# Mutating a minibinder against FlgA

The target is the flagella basal body P-ring formation protein FlgA from Burkholderiales.

Target sequence: MLDAAREVLDTRADREGWLEPQFEVVLQRPRTPLLPCRKPLAIEPVDTRQASRLRLAARCPDAEGWEQTFTLKATVSAKVAIAATAVPSGKALSDADVATERRDITSLPDAISDPATAVGQSSRRALRSGDVLRAAWLSAPVLVKRGDSVRIVAQRDGITVTVAGEAQESGARGAVVRVRNSGNGKVIRARVVDEGTVQPADL

Starting binder sequence: SASYARARAAYSGFTDAELARLKRAFRAKFPDLSDDEIYRIMALGGALLNILKGPGYLESEQFKRDVRNMEDFVDPFEVRRRR

In silico complex, binder last:
Amino acid sequence: MLDAAREVLDTRADREGWLEPQFEVVLQRPRTPLLPCRKPLAIEPVDTRQASRLRLAARCPDAEGWEQTFTLKATVSAKVAIAATAVPSGKALSDADVATERRDITSLPDAISDPATAVGQSSRRALRSGDVLRAAWLSAPVLVKRGDSVRIVAQRDGITVTVAGEAQESGARGAVVRVRNSGNGKVIRARVVDEGTVQPADL
Amino acid sequence: SASYARARAAYSGFTDAELARLKRAFRAKFPDLSDDEIYRIMALGGALLNILKGPGYLESEQFKRDVRNMEDFVDPFEVRRRR
């Protein structure tokens, strides 16, 4: 049972990209001996959304088999990205803003482990020194800022044509922002496709 | 050619001489492109300008004033080929 719970946690750590994860797992409910099973038990997750309350089922595949649920408690620690300094909301994180530290993330399943994935993104909330960076707080990098000179790009049949414009709104990749064509003031809707680069939404 | 036909249609307000002059301006900037590629650039650029300036712009007197110096008109264009 403990080995199955560790496998569930290892799989989750791989999926989440946690660095150097450590687990402590305890069977929370004492259990009388399992019913006999001639074949190897099948252990399947029932509810593993919270590491602090893992529910697994043991199933005996014998002809007159059985199934029984167990509850386990786990704590999880990993190396995670933290704010090295106070960072205002909306400011893009630099390498100097992020450090790595081991933290208990049992209740922080969206903690970011690799600081490289956080650099370039911004937080929806102000960060204090020591805050664990969470995926729920981060936004895609702003690639076009209001007032920026931008390239308005049309692409067809392997040919790209570009004219100049000015962004009237800020946006990350995929956002539709208002852009003014240089020199005449007409405003169009355009999709942000790269840093300083937009495509007309209607083309 | 199909590319010529699309470019001709996009610049229907130009005389044949004006269209030929515009083509020469694009060829001067992009000397390594084929005529087919130049006509595709002209057609795509026209579609982009109709979005940026509004429908009917390429038939307007404003456009003819804007392209009086065709080298200045083509100068901001950038072209990349993907293969």
């Amino acid at each position: 049972m403990l080995d199955a719970a560790r496998e569930v946690l290892d799989t989750r750590a791989d999926r989440e990209g946690w660095l150097e994860p450590q687990f402590e797992v305890v069977l929370q409910r004492p259990r009388t001996p399992l019913l006999p099973c001639r074949k190897p038990l099948a252990i399947e997750p029932v509810d593993t959304r919270q590491a602090s309350r893992l529910r697994l089922a043991a199933r005996c595949p014998d002809a007159e088999g059985w199934e029984q649920t167990f509850t386990l408690k786990a704590t999880v620690s990993a190396k995670v990205a933290i704010a090295a300094t106070a960072v205002p909301s909306g400011k893009a994180l630099s390498d100097a803003d992020v450090a790595t530290e081991r933290r208990d993330i049992t209740s922080l399943p969206d903690a970011i482990s690799d600081p490289a994935t956080a650099v370039g993104q911004s937080s929806r909330r102000a960060l204090r020194s020591g805050d664990v960076l969470r995926a729920a707080w981060l936004s895609a990098p702003v690639l076009v800022k209001r007032g920026d000179s931008v390239r308005i790009v049309a692409q067809r049949d392997g040919i790209t044509v570009t004219v100049a414009g000015e962004a009237q709104e800020s946006g990350a990749r995929g956002a539709v922002v208002r852009v003014r064509n240089s020199g005449n003031g007409k405003v169009i809707r355009a999709r942000v496709v790269d840093e300083g680069t937009v495509q007309p939404a209607d083309l | 050619s199909a590319s010529y036909a699309r470019a001709r249609a996009a610049y229907s307000g130009f005389t044949d001489a004006e269209l030929a002059r515009l083509k020469r301006a694009f060829r001067a900037k992009f000397p390594d492109l084929s005529d087919d590629e130049i006509y595709r650039i002209m057609a795509l650029g026209g579609a982009l300008l109709n979005i940026l300036k509004g429908p009917g712009y390429l038939e307007s007197e404003q456009f003819k004033r804007d392209v009086r110096n065709m080298e200045d008109f083509v100068d901001p264009f950038e072209v990349r080929r993907r293969r």

All structures and mutational effects described here come from computation, and none has been measured in an experiment.

## 1. L48->F, L52->F and R80->P

With the starting binder as the template, the mutations L48->F, L52->F and R80->P make predicted affinity fall sharply. Both leucines lie on binder helix 3, where L48 rests against target A154 and V161, and L52 against target I152 and V163. Binder R80, in the strand, only grazes target G158.

The mutant cannot be placed reliably on FlgA, so its contacts are unknown. Phenylalanine preserves hydrophobicity, but its rigid ring may be too bulky for these sites. Proline could add to the damage, since it lacks the backbone NH used in strand pairing.

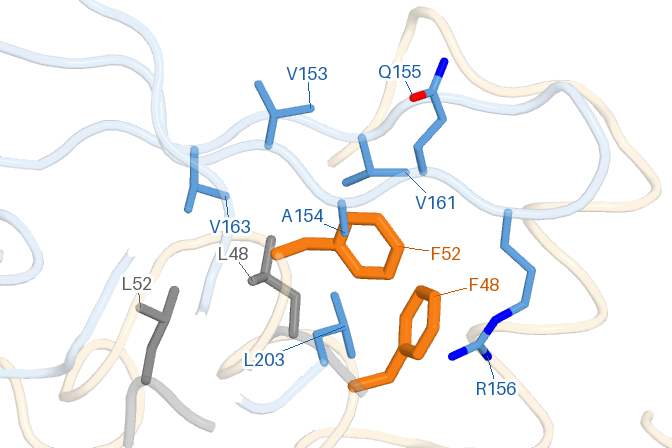
L48->F and L52->F overlaid on the template pose near target A154, V161 and V163, with old side chains gray, new ones orange and target residues blue. Only one of the repeated predictions is pictured each time, with dashes for its possible hydrogen bonds; the discussion ignores those that don't recur across predictions.

## 2. L44->P and L48->F

Pairing L44->P with L48->F gives much weaker predicted binding. In the template, binder L44 lies against target R156 and I159, one helical turn from binder L48. No dependable complex emerges for the mutant. A proline inside helix 3 would interrupt its backbone hydrogen bonds and might displace several contact residues at once, although its effect cannot be separated from that of the phenylalanine.

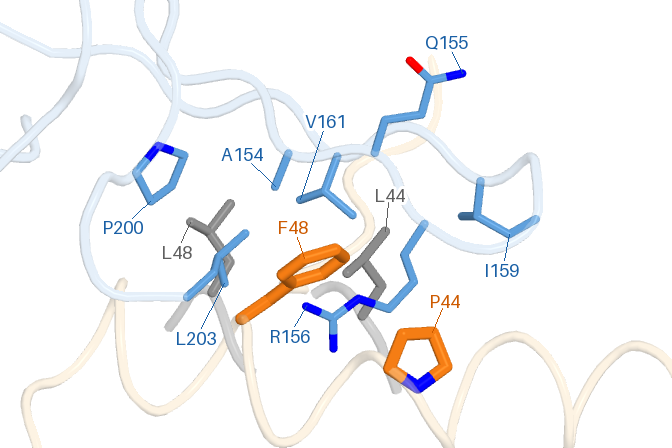
L44->P and L48->F beside target A154, R156, I159 and V161.

## 3. Y57->V, E61->A and R80->E

Predicted affinity falls when the template takes Y57->V, E61->A and R80->E. Binder Y57, in a loop, and E61, on helix 4, have no lasting contact with FlgA, and R80 merely brushes target G158. These contacts do not explain the loss, and the mutant's placement is uncertain. The charge reversal at position 80 or a change in the binder's own packing could contribute.

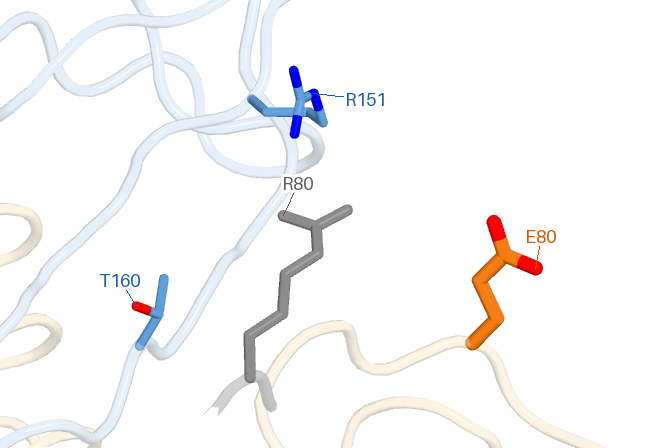
R80->E overlaid on the template pose, with target R151 and T160.

## 4. L48->Y and F77->N

The design carrying L48->Y and F77->N is predicted to bind far more weakly. Binder L48 and the loop residue F77 both cover target V161 in the template, and L48 also meets target A154. With no trustworthy mutant pose, the reason is an inference: tyrosine brings bulk and a hydroxyl to a nonpolar site, while the small, polar asparagine cannot replace the surface of a phenyl ring.

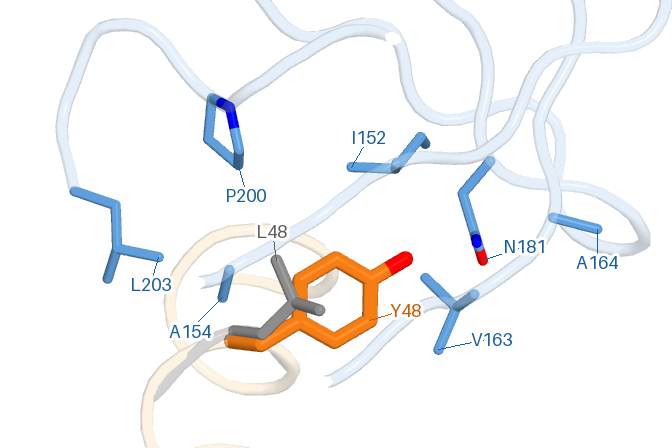
L48->Y on the template pose, among target I152, A154, V163 and P200.

## 5. L48->K and R81->N

L48->K together with R81->N causes a steep fall in predicted affinity. Binder R81, in the strand, has no regular partner on FlgA, so suspicion rests mainly on position 48. The mutant's binding mode is unresolved, but a lysine occupying the leucine's place against target A154 and V161 would probably have to shed water from its charged tip with little compensation.

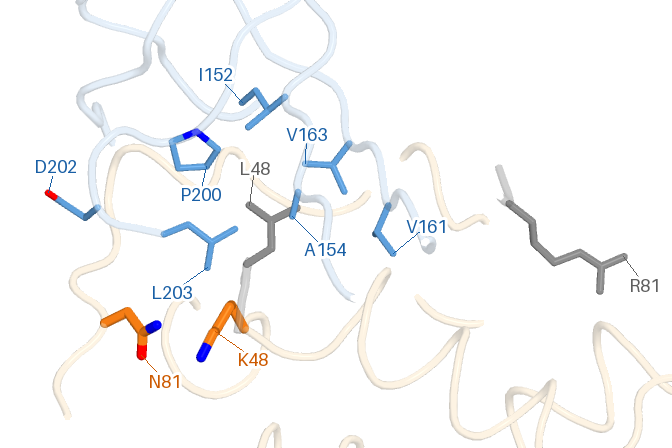
L48->K and R81->N on the template pose, with target A154, V161, D202 and L203.

## 6. K53->I and Y57->W

With K53->I and Y57->W, predicted binding is weaker than the template's. Binder K53, on helix 3, lightly touches target N181, N184 and K186, whereas binder Y57 makes no sustained contact. The new side chains cannot be located with confidence. Isoleucine has no side-chain hydrogen bond donor and may suit this polar patch poorly, though the larger ring in the loop could also matter.

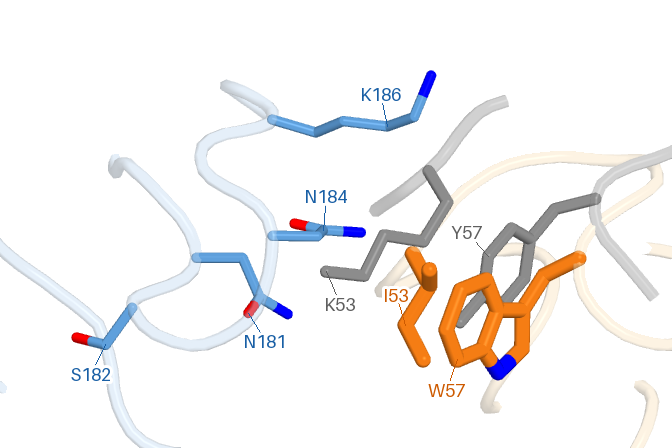
K53->I and Y57->W with target N181, S182, N184 and K186.

## 7. L52->S and E78->Q

Introducing L52->S and E78->Q lowers predicted affinity. Binder L52 normally sits against target I152 and V163, while the binder's strand residue E78 only skims target T160. The mutant has no well-defined pose. Serine is short and polar, so a likely cost is the loss of hydrophobic cover over the target's isoleucine and valine, with an unknown contribution from the glutamine.

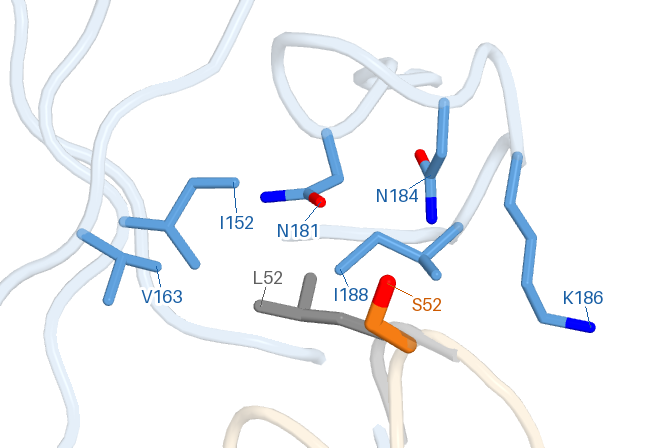
L52->S on the template pose, near target I152, V163, N181 and I188.

## 8. L48->R and E78->H

Predicted binding becomes much weaker with L48->R and E78->H. Arginine puts a charge where binder L48 meets target A154 and V161, and histidine alters a marginal contact with target T160. Again, no reliable complex results.

Designs with phenylalanine, tyrosine, lysine or arginine at binder position 48 all lose heavily. Each carries other mutations, but the pattern suggests that this site needs a moderately sized aliphatic side chain.

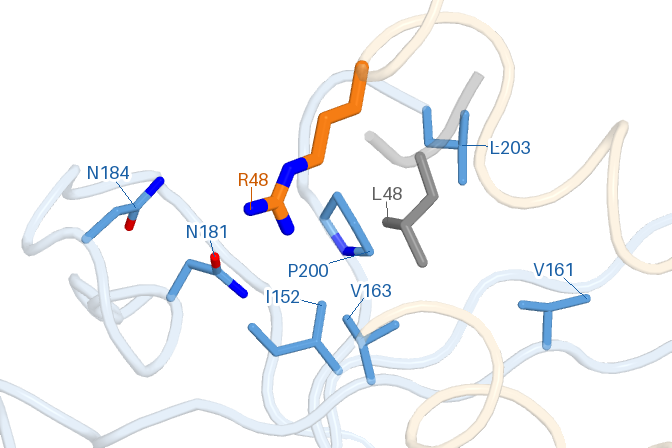
L48->R on the template pose, with target I152, V161, V163 and L203.

## 9. A47->V and I51->Y

The helix 3 mutations A47->V and I51->Y make predicted affinity fall. Binder A47 has no consistent target contact, while I51 leans on target P200 and L203. Where the mutant sits is unclear. Tyrosine may be too long for that hydrophobic patch, and the beta-branched valine is less favorable in a helix than alanine, so either could be responsible.

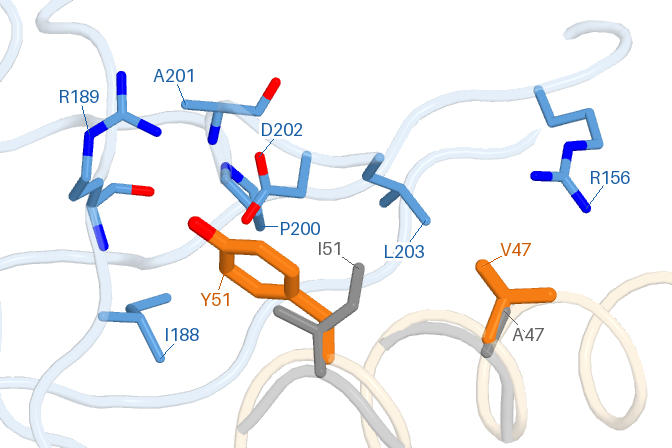
A47->V and I51->Y on the template pose, near target R156, P200 and L203.

## 10. E78->L and R80->H

Changing the binder strand by E78->L and R80->H weakens predicted binding. The original residues make only glancing contacts, E78 with target T160 and R80 with target G158, and the mutant yields no dependable pose. Such light contacts offer little explanation for the loss. The starting binder remains the template.

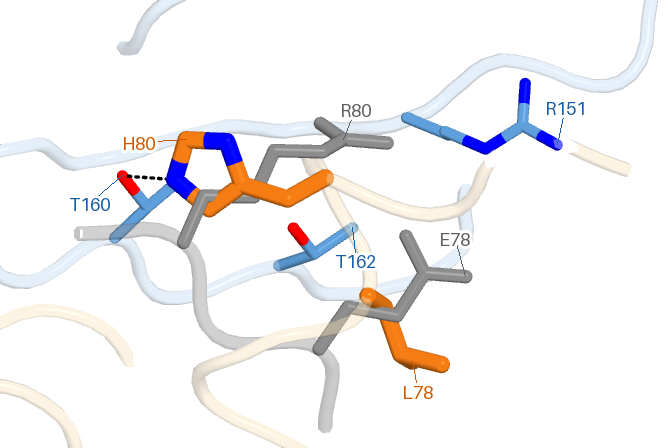
E78->L and R80->H alongside target R151, T160 and T162.

## 11. A47->M and P76->Q

With A47->M and P76->Q, predicted affinity rises, and this design becomes the template. On binder helix 3, methionine reaches target R156, giving position 47 a contact that alanine lacks. On binder helix 5, P76 only brushes target T162, whereas Q76 forms a hydrogen bond with it, backbone to backbone.

Replacing proline restores a backbone NH and relaxes the local geometry, which may help the binder align with the target strand. Both mutations add a contact, so neither can claim the gain alone.

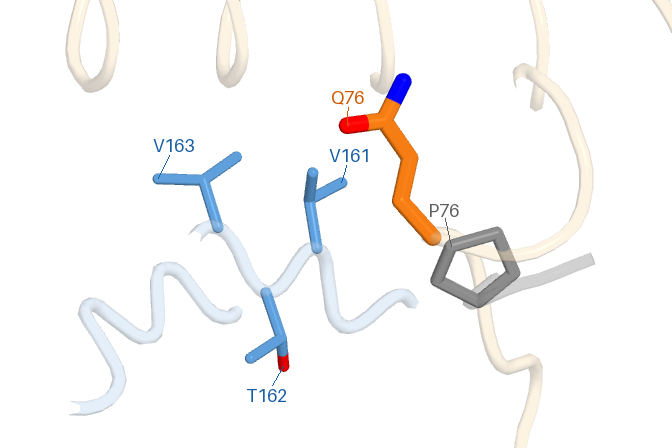
P76->Q beside target V161, T162 and V163, with the old binder overlaid on the new pose.

## 12. I41->W, Q62->V and Q76->I

Adding I41->W, Q62->V and Q76->I to the new template sends predicted affinity sharply down. Beforehand, binder I41 on helix 3 contacts target I159, binder Q62 on helix 4 grazes target G183, and binder Q76 bonds to the backbone of target T162.

The mutant cannot be positioned reliably. Tryptophan may crowd target I159, and although isoleucine retains a backbone NH, its branched side chain could disturb the geometry at position 76.

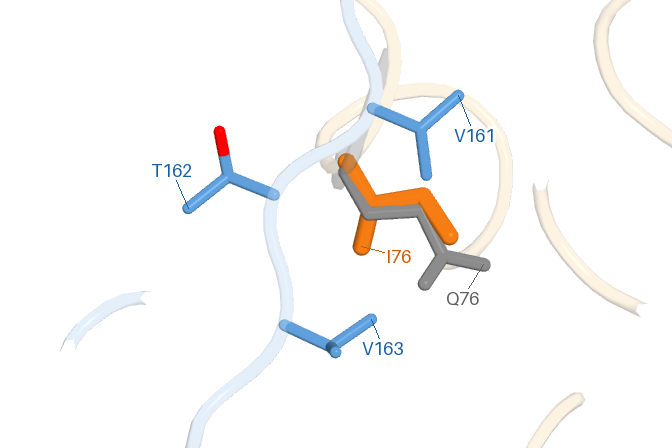
Q76->I with target V161, T162 and V163.

## 13. S12->A, T15->S and I51->V

The combination S12->A, T15->S and I51->V gives much stronger predicted binding, and all three pass into the template. Binder loop positions 12 and 15 have no persistent target contact before or after. On helix 3, I51 rests on target P200, while the shorter V51 meets target L203.

The whole binder also shifts. Its E37 and R40 now touch target I159, and its I41 reaches target V161. In exchange, binder L44 leaves target D157 and I159, and binder L48 leaves target V161. Removing one carbon at position 51 may let the helix settle more favorably while keeping the site hydrophobic, but indirect effects of the loop mutations cannot be excluded.

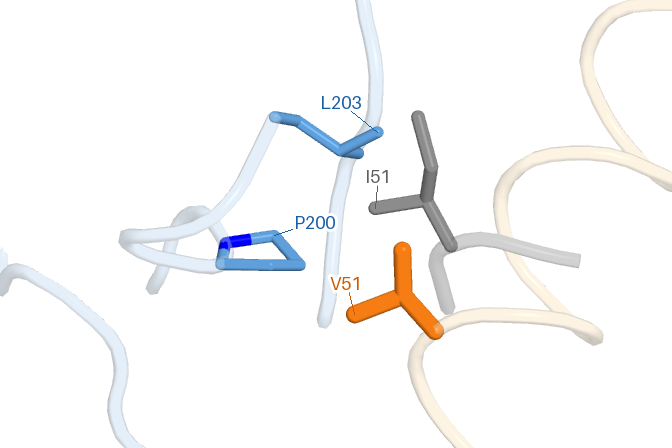
I51->V next to target P200 and L203.

## 14. K53->R, E78->N and V79->L

Predicted affinity drops steeply with K53->R, E78->N and V79->L. In the template, binder K53 hydrogen bonds to target N181 and N184 and lies against G185. Arginine keeps the bond to N181, bonds with N184 through backbone, and touches target V163. In the binder strand, position 78 changes its backbone partner from target T162 to T160, and L79 presses on target I159, which V79 only skims.

The binder moves, losing the contacts that its E37, R40 and I41 gain in design 13. Binder L44 returns to target I159, and binder L48 meets target R156 and V161. The altered strand register and partial reversal of the earlier shift plausibly outweigh the new contacts.

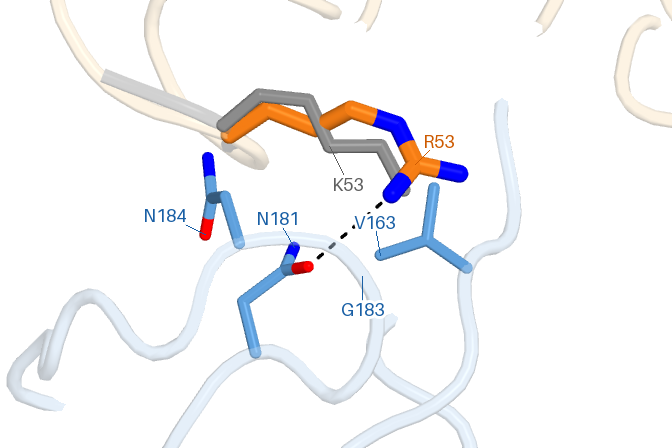
K53->R near target V163, N181 and N184, with the old binder overlaid on the new pose.

## 15. G45->I, L52->K and E78->D

G45->I, L52->K and E78->D together leave predicted binding far weaker. In the template, binder L52 nestles against target I152, N181 and I188 and shares a backbone hydrogen bond with target K186. Binder G45, on helix 3, just touches target V161, and binder E78 pairs with the backbone of target T162.

No credible mutant pose is available, but each mutation has a possible cost. Isoleucine adds bulk where glycine allows close approach, lysine brings charge to a largely hydrophobic site, and aspartate is generally a poor strand former.

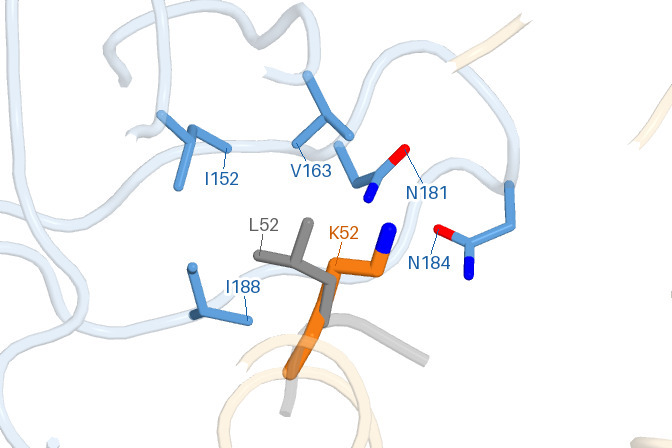
L52->K among target I152, V163, N181 and I188.

## 16. L33->F and M47->A

Predicted affinity rises with L33->F and M47->A, and the design becomes the template. Binder loop position 33 has no steady contact with FlgA as either residue. Binder M47 lies against target R156 and L203, which the restored alanine scarcely reaches. Elsewhere, binder R6 on helix 1 gains a salt bridge with target D157, binder L48 gains contact with target L203, and binder I41 loses target V161.

The methionine contacts thus appear dispensable in this background. Phenylalanine might adjust the binder's internal packing, but the two effects are not separated.

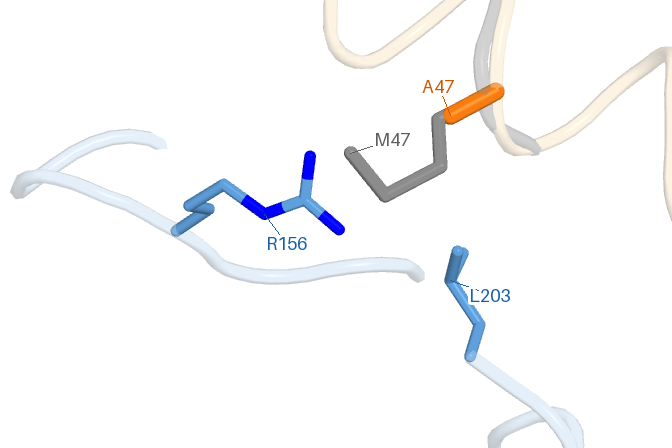
M47->A beside target R156 and L203.

## 17. F77->L and V79->S

The mutations F77->L and V79->S produce much weaker predicted binding, so neither is kept. Binder F77 spans target V161 and V163, and binder V79 lightly touches target T160 and V161. The mutant's placement is uncertain. Leucine may cover the two valines less fully than the aromatic ring, and serine favors strand structure less than valine does.

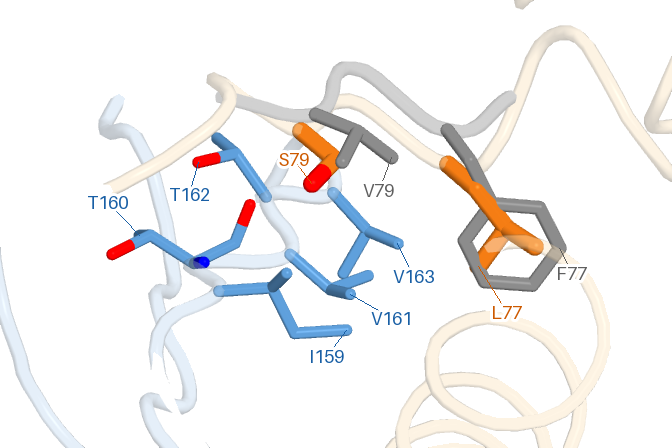
F77->L and V79->S on the template pose, along target I159, T160, V161, T162 and V163.

## The resulting binder and what FlgA favors

Design 16 is the best overall, with much stronger predicted binding than the starting binder. It carries S12->A, T15->S, L33->F, I51->V and P76->Q, with position 47 back at alanine.

Final binder sequence: SASYARARAAYAGFSDAELARLKRAFRAKFPDFSDDEIYRIMALGGALLNVLKGPGYLESEQFKRDVRNMEDFVDQFEVRRRR

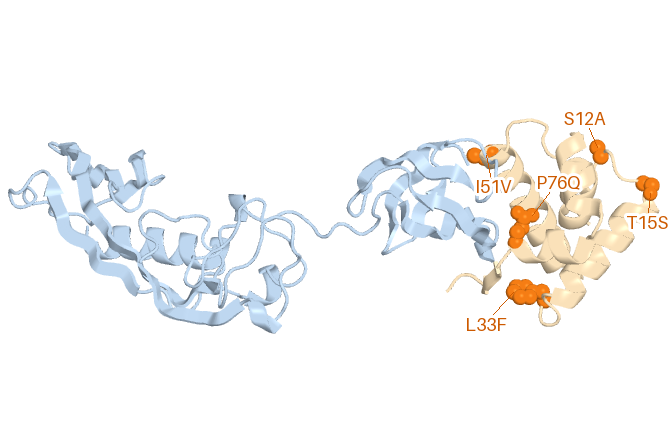
The final complex, with the target pale blue, the binder pale orange and side chains that differ from the start shown as orange spheres.

The predictions favor an aliphatic face on binder helix 3. Binder L44 covers target A154, Q155, R156 and V161, and binder L48 meets target A154, V163, P200 and L203. Binder L52 fits against target I152, N181 and I188, while a compact valine at binder position 51 touches target L203. An aromatic F77 on the binder completes the cover over target V161 and V163.

Around this core, the predictions favor polar contacts and backbone pairing. Binder E78, R80 and R82 form main-chain hydrogen bonds with target T162, T160 and G158, respectively. Binder K53 hydrogen bonds to target N181, and binder R6 and R40 engage the charge and the backbone of target D157.

Because every design combines mutations, the preferences at single positions remain inferences. On that basis, the predictions favor binders that avoid rings or charges at 48 and 52, a small polar residue at 52, extra bulk at 41, 45 and 51, and smaller side chains at 77. They also favor keeping proline out of helix 3 and the segment from 76 to 82, and preserving the register in which that segment pairs with FlgA.